The starting design was a 64-residue minibinder that lay against a bacterial hypoxanthine phosphoribosyltransferase through its N-terminal loop and first two helices.

Target sequence: MNKDIERILFSEEQLKSRVKEVGAEISRDYKDKNPLLVGILKGSVVFMADLMRAVDIPCQIAFLSARSYGLKASSSGKIDMDGDIEYALGAHAQGRHIILVEDILDTALTLYTVSGRIRELNPASVKICALLDKQVSRSIDLHADYKCFDVENEFVVGYGLDYAQDYRNLPYIGVLKREVYSAD

Starting binder: QPRYIEDDYTPEEFENLIKAFLKTMKSNGLKPSKSLVEYLMKNMKSEEMQEILEKELEEFEKSQ

Predicted structure:
């Protein structure tokens, strides 16, 4: 266990097993639909890699970054979110069965914004797959259609989740020690 | 409070996100709930981030 981790919440073995279960659920539900899995960078990178290999039907993948959904201003100072999302999805979202893949669903600000933008492009469907569902933080009526685990309000890292870009490569999800992220 | 908004976003990133979020809510005929605004305020530690949210909420209210 990394020295900065207070305790392991989900082991490597638990993650592998649960991701396989969720992948099988998606495979059943999306049979013959060729779903497009859209990962939210950077935190979803490990989850997406395992999830897409657990989906045993034809599917495609895409990723959205901060630029793709407008977290960075253009050189002119204006945000063009419609063009960035359509570009990142490669072929237009129209008529596609889309699954947004996120590492942690907490306030849902990003997922609400991205899903709303994608729905304006007339996809066949938009659903949400979350690795973690943080039950104490959501005030937006947005729910994961697929989720791996519920999590309490704790500072979690590993399996793609970070603190200051560190810990993403841990093969488990753990609770970060308070002294690492708190000045107190 | 283990994790703050500042742990995930720079002020510029947060400003752009909240603008995009509010624009999406407006297009759906919705407005941010009181509980969401209270949660965000409690999860910010800098005056700069709080001022960004307050400014964008004020502009959203004026556009209704």
């Amino acid at each position: 266990m990394n020295k900065d981790i207070e305790r392991i919440l989900f082991s490597e073995e638990q993650l592998k097993s649960r991701v396989k279960e969720v992948g099988a659920e998606i495979s059943r539900d999306y049979k013959d639909k060729n779903p497009l899995l859209v990962g939210i960078l950077k935190g979803s990178v490990v989850f997406m890699a395992d999830l897409m290999r657990a989906v045993d039907i034809p599917c495609q993948i895409a990723f959205l970054s901060a630029r793709s959904y407008g977290l960075k201003a253009s050189s002119s100072g204006k945000i063009d979110m419609d063009g960035d999302i359509e570009y990142a999805l490669g072929a237009h979202a129209q008529g596609r069965h889309i699954i947004l893949v996120e590492d942690i669903l907490d306030t849902a600000l990003t997922l609400y914004t991205v899903s709303g933008r994608i729905r304006e492009l007339n996809p066949a469907s938009v659903k949400i797959c979350a690795l973690l569902d943080k039950q104490v933080s959501r005030s937006i009526d947005l729910h994961a259609d697929y989720k791996c685990f519920d999590v309490e309000n704790e500072f979690v890292v590993g399996y793609g989740l970070d603190y200051a870009q560190d810990y993403r490569n841990l093969p488990y999800i753990g609770v970060l020690k308070r002294e690492v992220y708190s000045a107190d | 409070q283990p994790r703050y908004i500042e742990d995930d976003y720079t002020p510029e990133e947060f400003e752009n996100l909240i603008k995009a979020f509010l624009k999406t809510m407006k297009s759906n005929g919705l407005k941010p709930s009181k509980s969401l605004v209270e949660y965000l305020m409690k999860n910010m530690k800098s005056e700069e981030m709080q001022e960004i949210l307050e400014k964008e909420l004020e502009e959203f209210e004026k556009s209704q």

The binder's loop rested on target Phe155. Its first helix ran from target Leu71 and Lys72 across Leu109 and Tyr112, and its second met target Thr107, Ser137, Ser139 and Ile140. All structures and binding effects described here were predicted, and none is an experimental finding. Each round altered the best design so far, called the template.

Round 1 examined E13L with F21L, and the result was a large predicted loss in binding. In the first helix, Glu13 had formed a salt bridge with target Lys72, and Phe21 had packed against target Leu109, Tyr112 and Ile140. The variant had no reliable placement, and the lost charge, the lost ring or both could have been responsible.

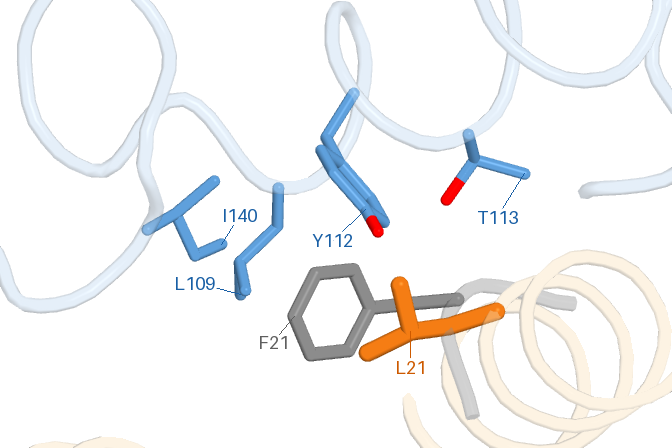
F21L is shown with target Leu109, Tyr112 and Ile140, with the old side chain gray, the new one orange and target residues blue. These views use one predicted model apiece and draw its polar contacts as dashes; the discussion ignores those that don't recur across predictions.

Round 2 assessed R3E with L17M, whose predicted binding was far weaker than the template's. Arg3, in the loop, had lain on target Phe155 and hydrogen-bonded to the backbone of target Asp162, while Leu17 had packed against target Leu71 and Leu109. No dependable complex emerged. Glutamate may have been repelled by Asp162, but its effect was not separated from the methionine's.

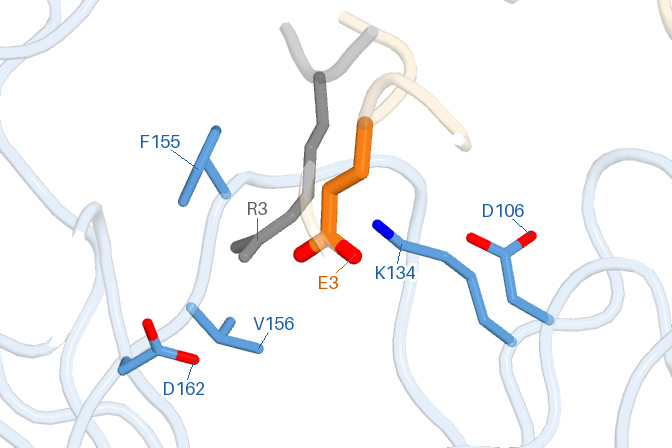
R3E is shown with target Asp106, Phe155 and Asp162.

In round 3, with F21Y and M25F, predicted affinity diminished. Both new rings in the first helix met target Tyr112, as their predecessors had, but Tyr21 kept target Leu109 while losing Ile140. A hydroxyl may have suited this nonpolar patch poorly, although the bulkier Phe25 could also have contributed.

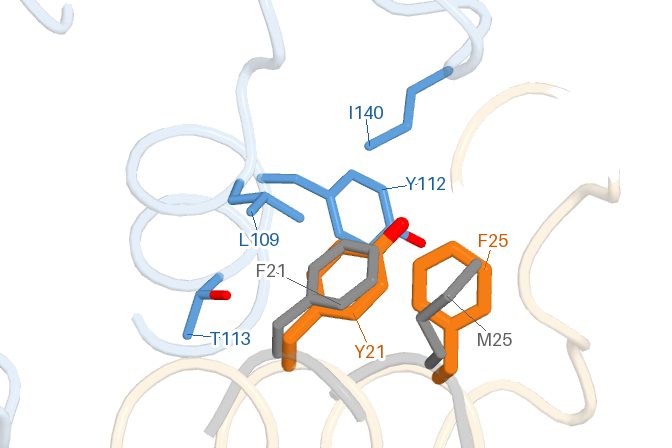
F21Y and M25F are shown with target Leu109, Tyr112 and Ile140.

With R3Q and E13Y in round 4, modelled binding weakened sharply. The changes removed the arginine beside target Phe155 and Asp162 and the acid paired with target Lys72. The variant could not be placed with confidence, and neither change could be singled out.

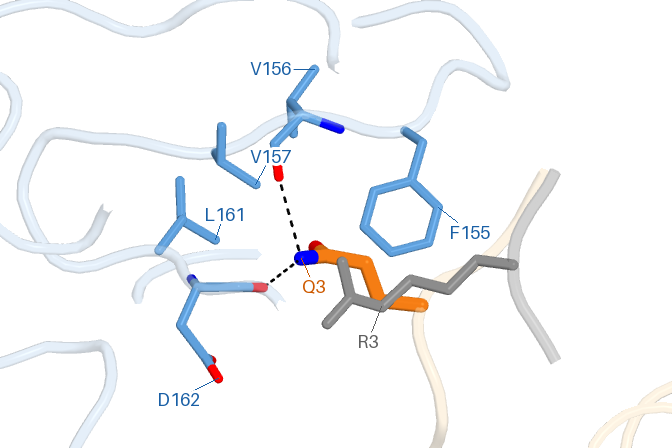
R3Q is shown with target Phe155, Leu161 and Asp162.

In round 5, E12L with F21L seemed to reduce predicted affinity greatly, leaving no trustworthy pose. Glu12 had only grazed target Leu71, whereas Phe21 had been well packed. Together with round 1, this suggested that leucine was too small to replace the ring, though F21L was never tested alone.

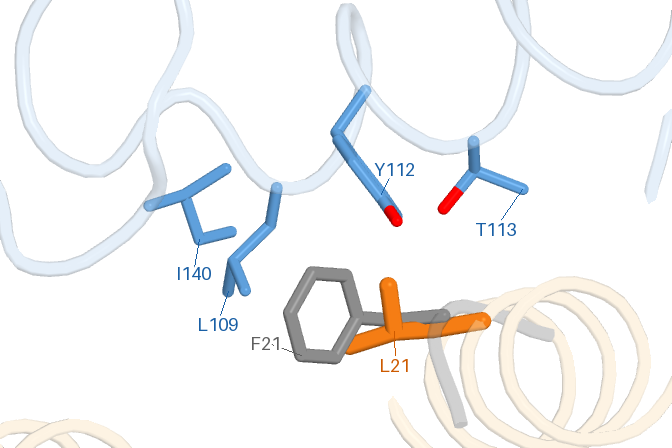
F21L is shown with target Leu109, Tyr112, Thr113 and Ile140.

Round 6 examined E13K alone, and the result was a predicted loss relative to the template. Lys13 held no stable contact where glutamate had engaged target Leu71 and Lys72, plausibly because the two lysines repelled each other. Along the same helix, Ala20 left target Met81 and Thr24 reached target Gly116.

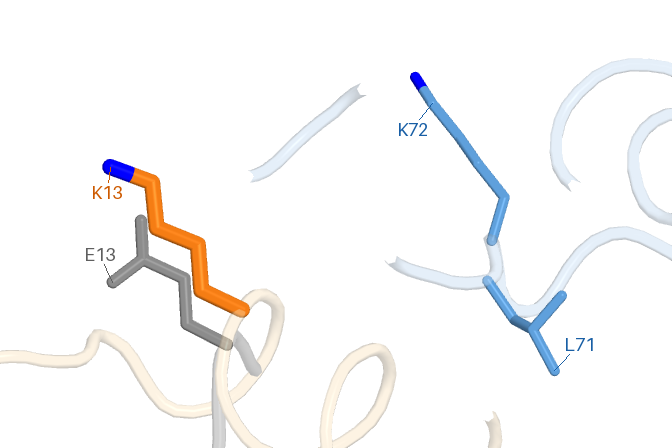
E13K is shown with target Leu71 and Lys72.

Round 7 assessed A20S, whose predicted binding was on par with the template's. Serine traded alanine's packing on target Met81 for glancing contacts with it and target Tyr69, Gly70 and Thr113, while binder Gln1 gained a hydrogen bond to target Asn153. A small polar residue appeared tolerable here, but the template was unchanged.

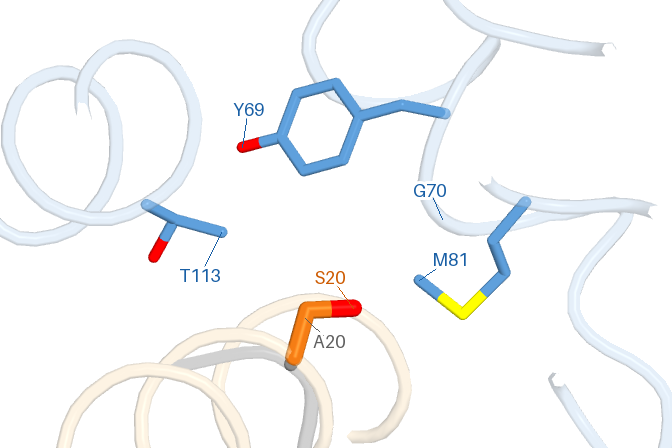
A20S is shown with target Tyr69, Gly70, Met81 and Thr113.

In round 8, with L40M, predicted affinity was retained. In the second helix, Leu40 had merely brushed target Thr107 and Leu109. The longer methionine packed against Leu109, and binder Tyr39 gained a hydrogen bond to target Asp106. These contacts brought no evident benefit, and the change was not kept.

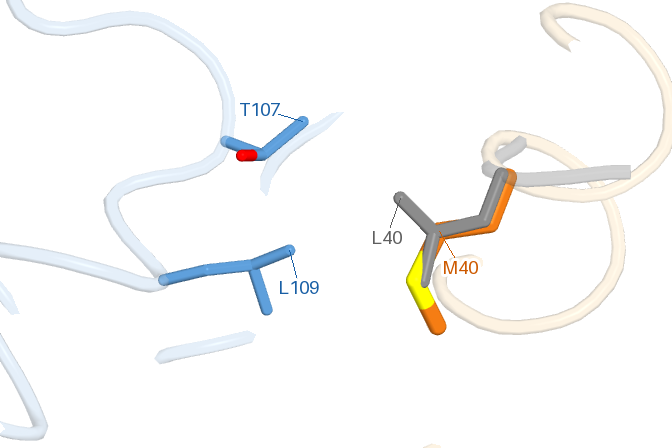
L40M is shown with target Thr107 and Leu109.

With T24V and E54K in round 9, modelled binding improved. Thr24 had packed against target Tyr112, and valine extended this to target Thr113, Gly116 and Arg117, although binder Ala20 lost target Met81. Replacing a hydroxyl with a methyl probably favored packing on the target helix. Position 54, in the third helix, held no lasting contact before or after, but an effect of its charge reversal could not be excluded. Both changes entered the template.

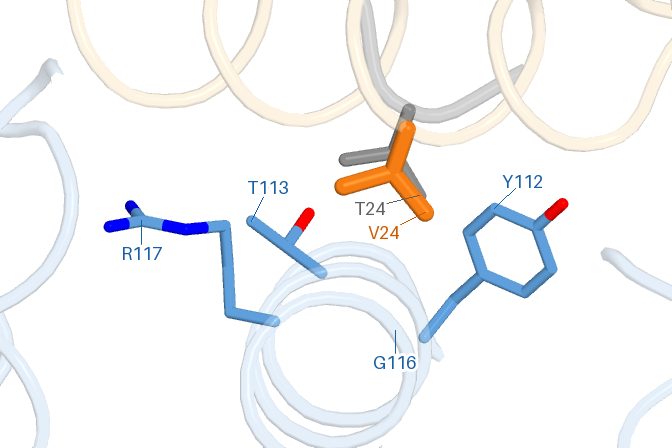
T24V is shown with target Tyr112, Thr113, Gly116 and Arg117.

In round 10, E13Q seemed to diminish predicted affinity and was dropped. In this template Glu13 only skimmed target Arg67, and glutamine made no persistent contact, so direct contacts explained little. Since both lysine and glutamine had fared worse, negative charge near the target's basic residues may have mattered more than any one salt bridge.

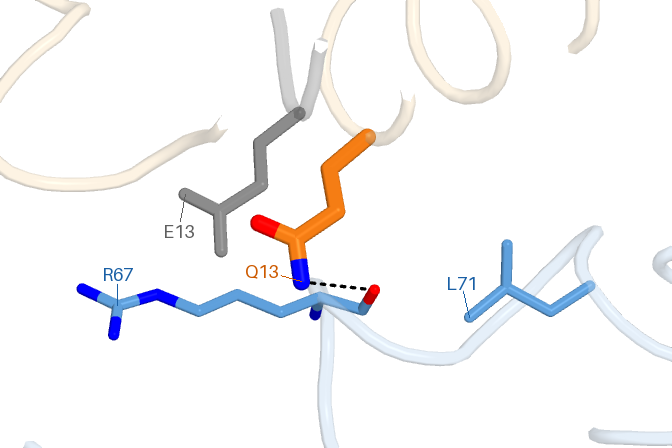
E13Q is shown with target Arg67 and Leu71.

Round 11 examined I5V with A20V, and the result was predicted parity with the template. Position 5, in the loop, stayed clear of the target. Where Ala20 had made only light contacts, valine packed against target Leu71, Met81, Thr113 and Arg117, and binder Ser35 and Leu36 gained hydrogen bonds to target Ser139. The fuller interface did not translate into an advantage, and neither change was kept.

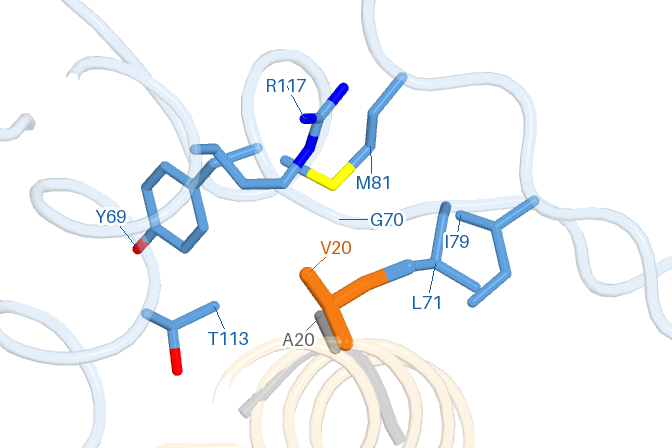
A20V is shown with target Leu71, Met81, Thr113 and Arg117.

Round 12 assessed N43R, whose predicted binding was stronger than the template's. Asn43, in the second helix, had made no consistent contact. The longer, positively charged arginine formed a salt bridge with target Asp106, which apparently outweighed its proximity to the like charge of target Lys134. The change was carried forward.

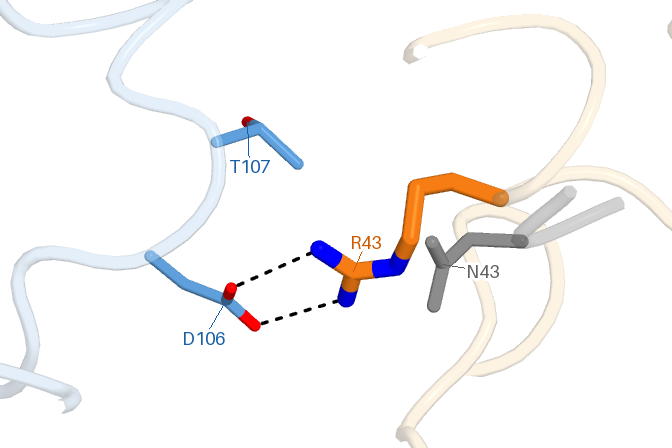
N43R is shown with target Asp106 and Thr107.

In round 13, with F21P and V24Y, predicted affinity fell steeply. Both original residues had packed around target Tyr112, and the variant found no credible pose. Proline removed the ring and probably disrupted the first helix, while tyrosine may have been too large for the space beside target Gly116.

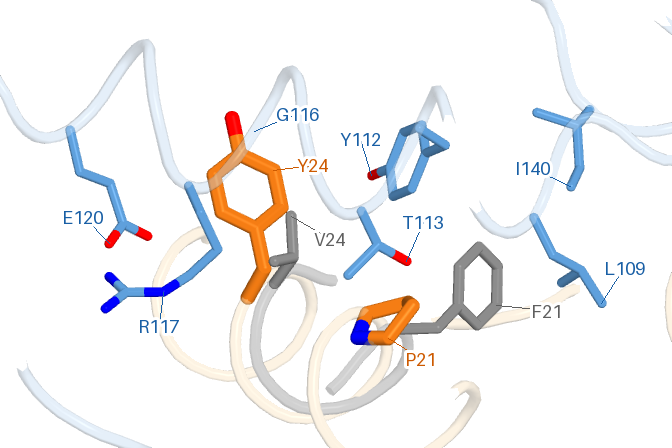
V24Y and F21P, laid onto the earlier design's pose, are shown with target Leu109, Tyr112, Gly116 and Ile140.

With S27K and Y39I in round 14, modelled binding improved. In the first helix, Ser27 had hydrogen-bonded to target Glu120, and lysine both packed against it and formed a salt bridge. In the second, Tyr39 had packed against target Thr107, Ser137 and Arg138, whereas isoleucine made only faint contacts, and binder Leu36 lost its packing on target Ser139. The new charge pair was the likelier source of the gain, but it was not tested alone. Both changes joined the template.

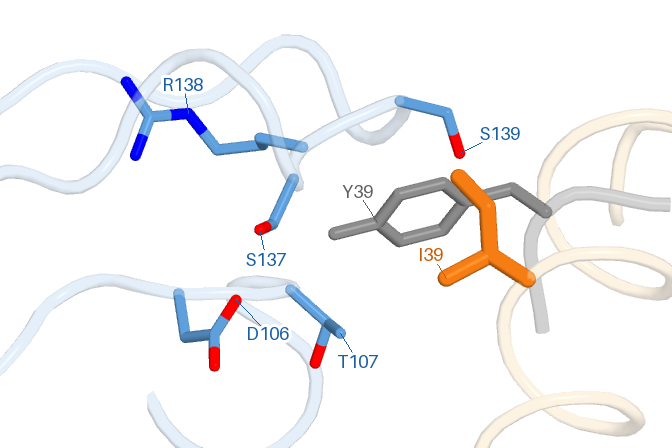
Y39I is shown with target Thr107, Ser137, Arg138 and Ser139.

In round 15, Q1G seemed to leave predicted affinity intact. The terminal glutamine had held no stable contact, and glycine only brushed target residues including Phe155, Arg178 and Tyr181, while binder Asn16 lost its packing on target Leu71. The terminal side chain appeared to contribute little, and the template stood.

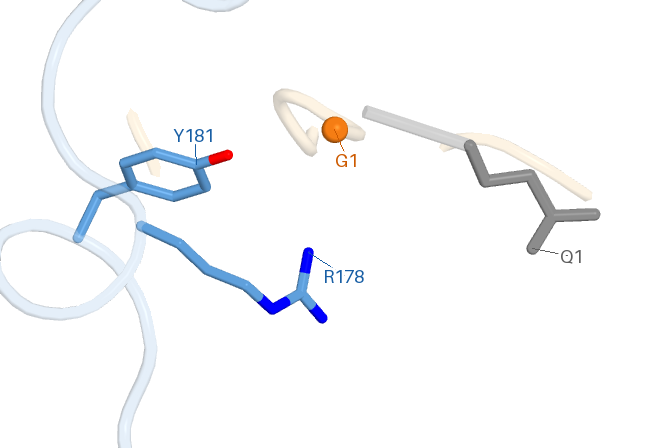
Q1G is shown with target Arg178 and Tyr181, with the old binder laid onto the new pose.

The best design overall came from round 14 and carried T24V, S27K, Y39I, N43R and E54K. It was predicted to bind far better than the starting design, with a confidently modelled interface.

Final binder: QPRYIEDDYTPEEFENLIKAFLKVMKKNGLKPSKSLVEILMKRMKSEEMQEILKKELEEFEKSQ

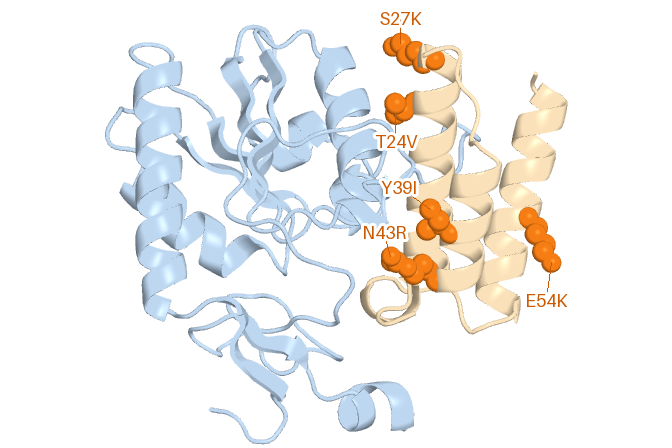
The whole final complex is shown with the target pale blue, the binder pale orange and side chains that differ from the start as orange spheres.

For this target, the predictions favored a nonpolar face on the binder's first helix, with Leu17, Phe21, a compact Val24 and Met25 covering the target helix from Leu109 to Arg117. Around it they favored positive side chains facing target acids: Arg3 at Asp162, Arg43 at Asp106 and Lys27 at Glu120. Only Arg43 among these was supported by a single change. Glutamate remained preferred at binder position 13, although it ended up against target Ala66 without a salt bridge. Positions 1, 20 and 40 tolerated the modest substitutions tried, and extra contacts alone did not ensure a gain. The predictions argued against removing the acid at position 13 and, from paired changes only, against replacing Arg3 or Phe21 or placing a bulky ring at position 24.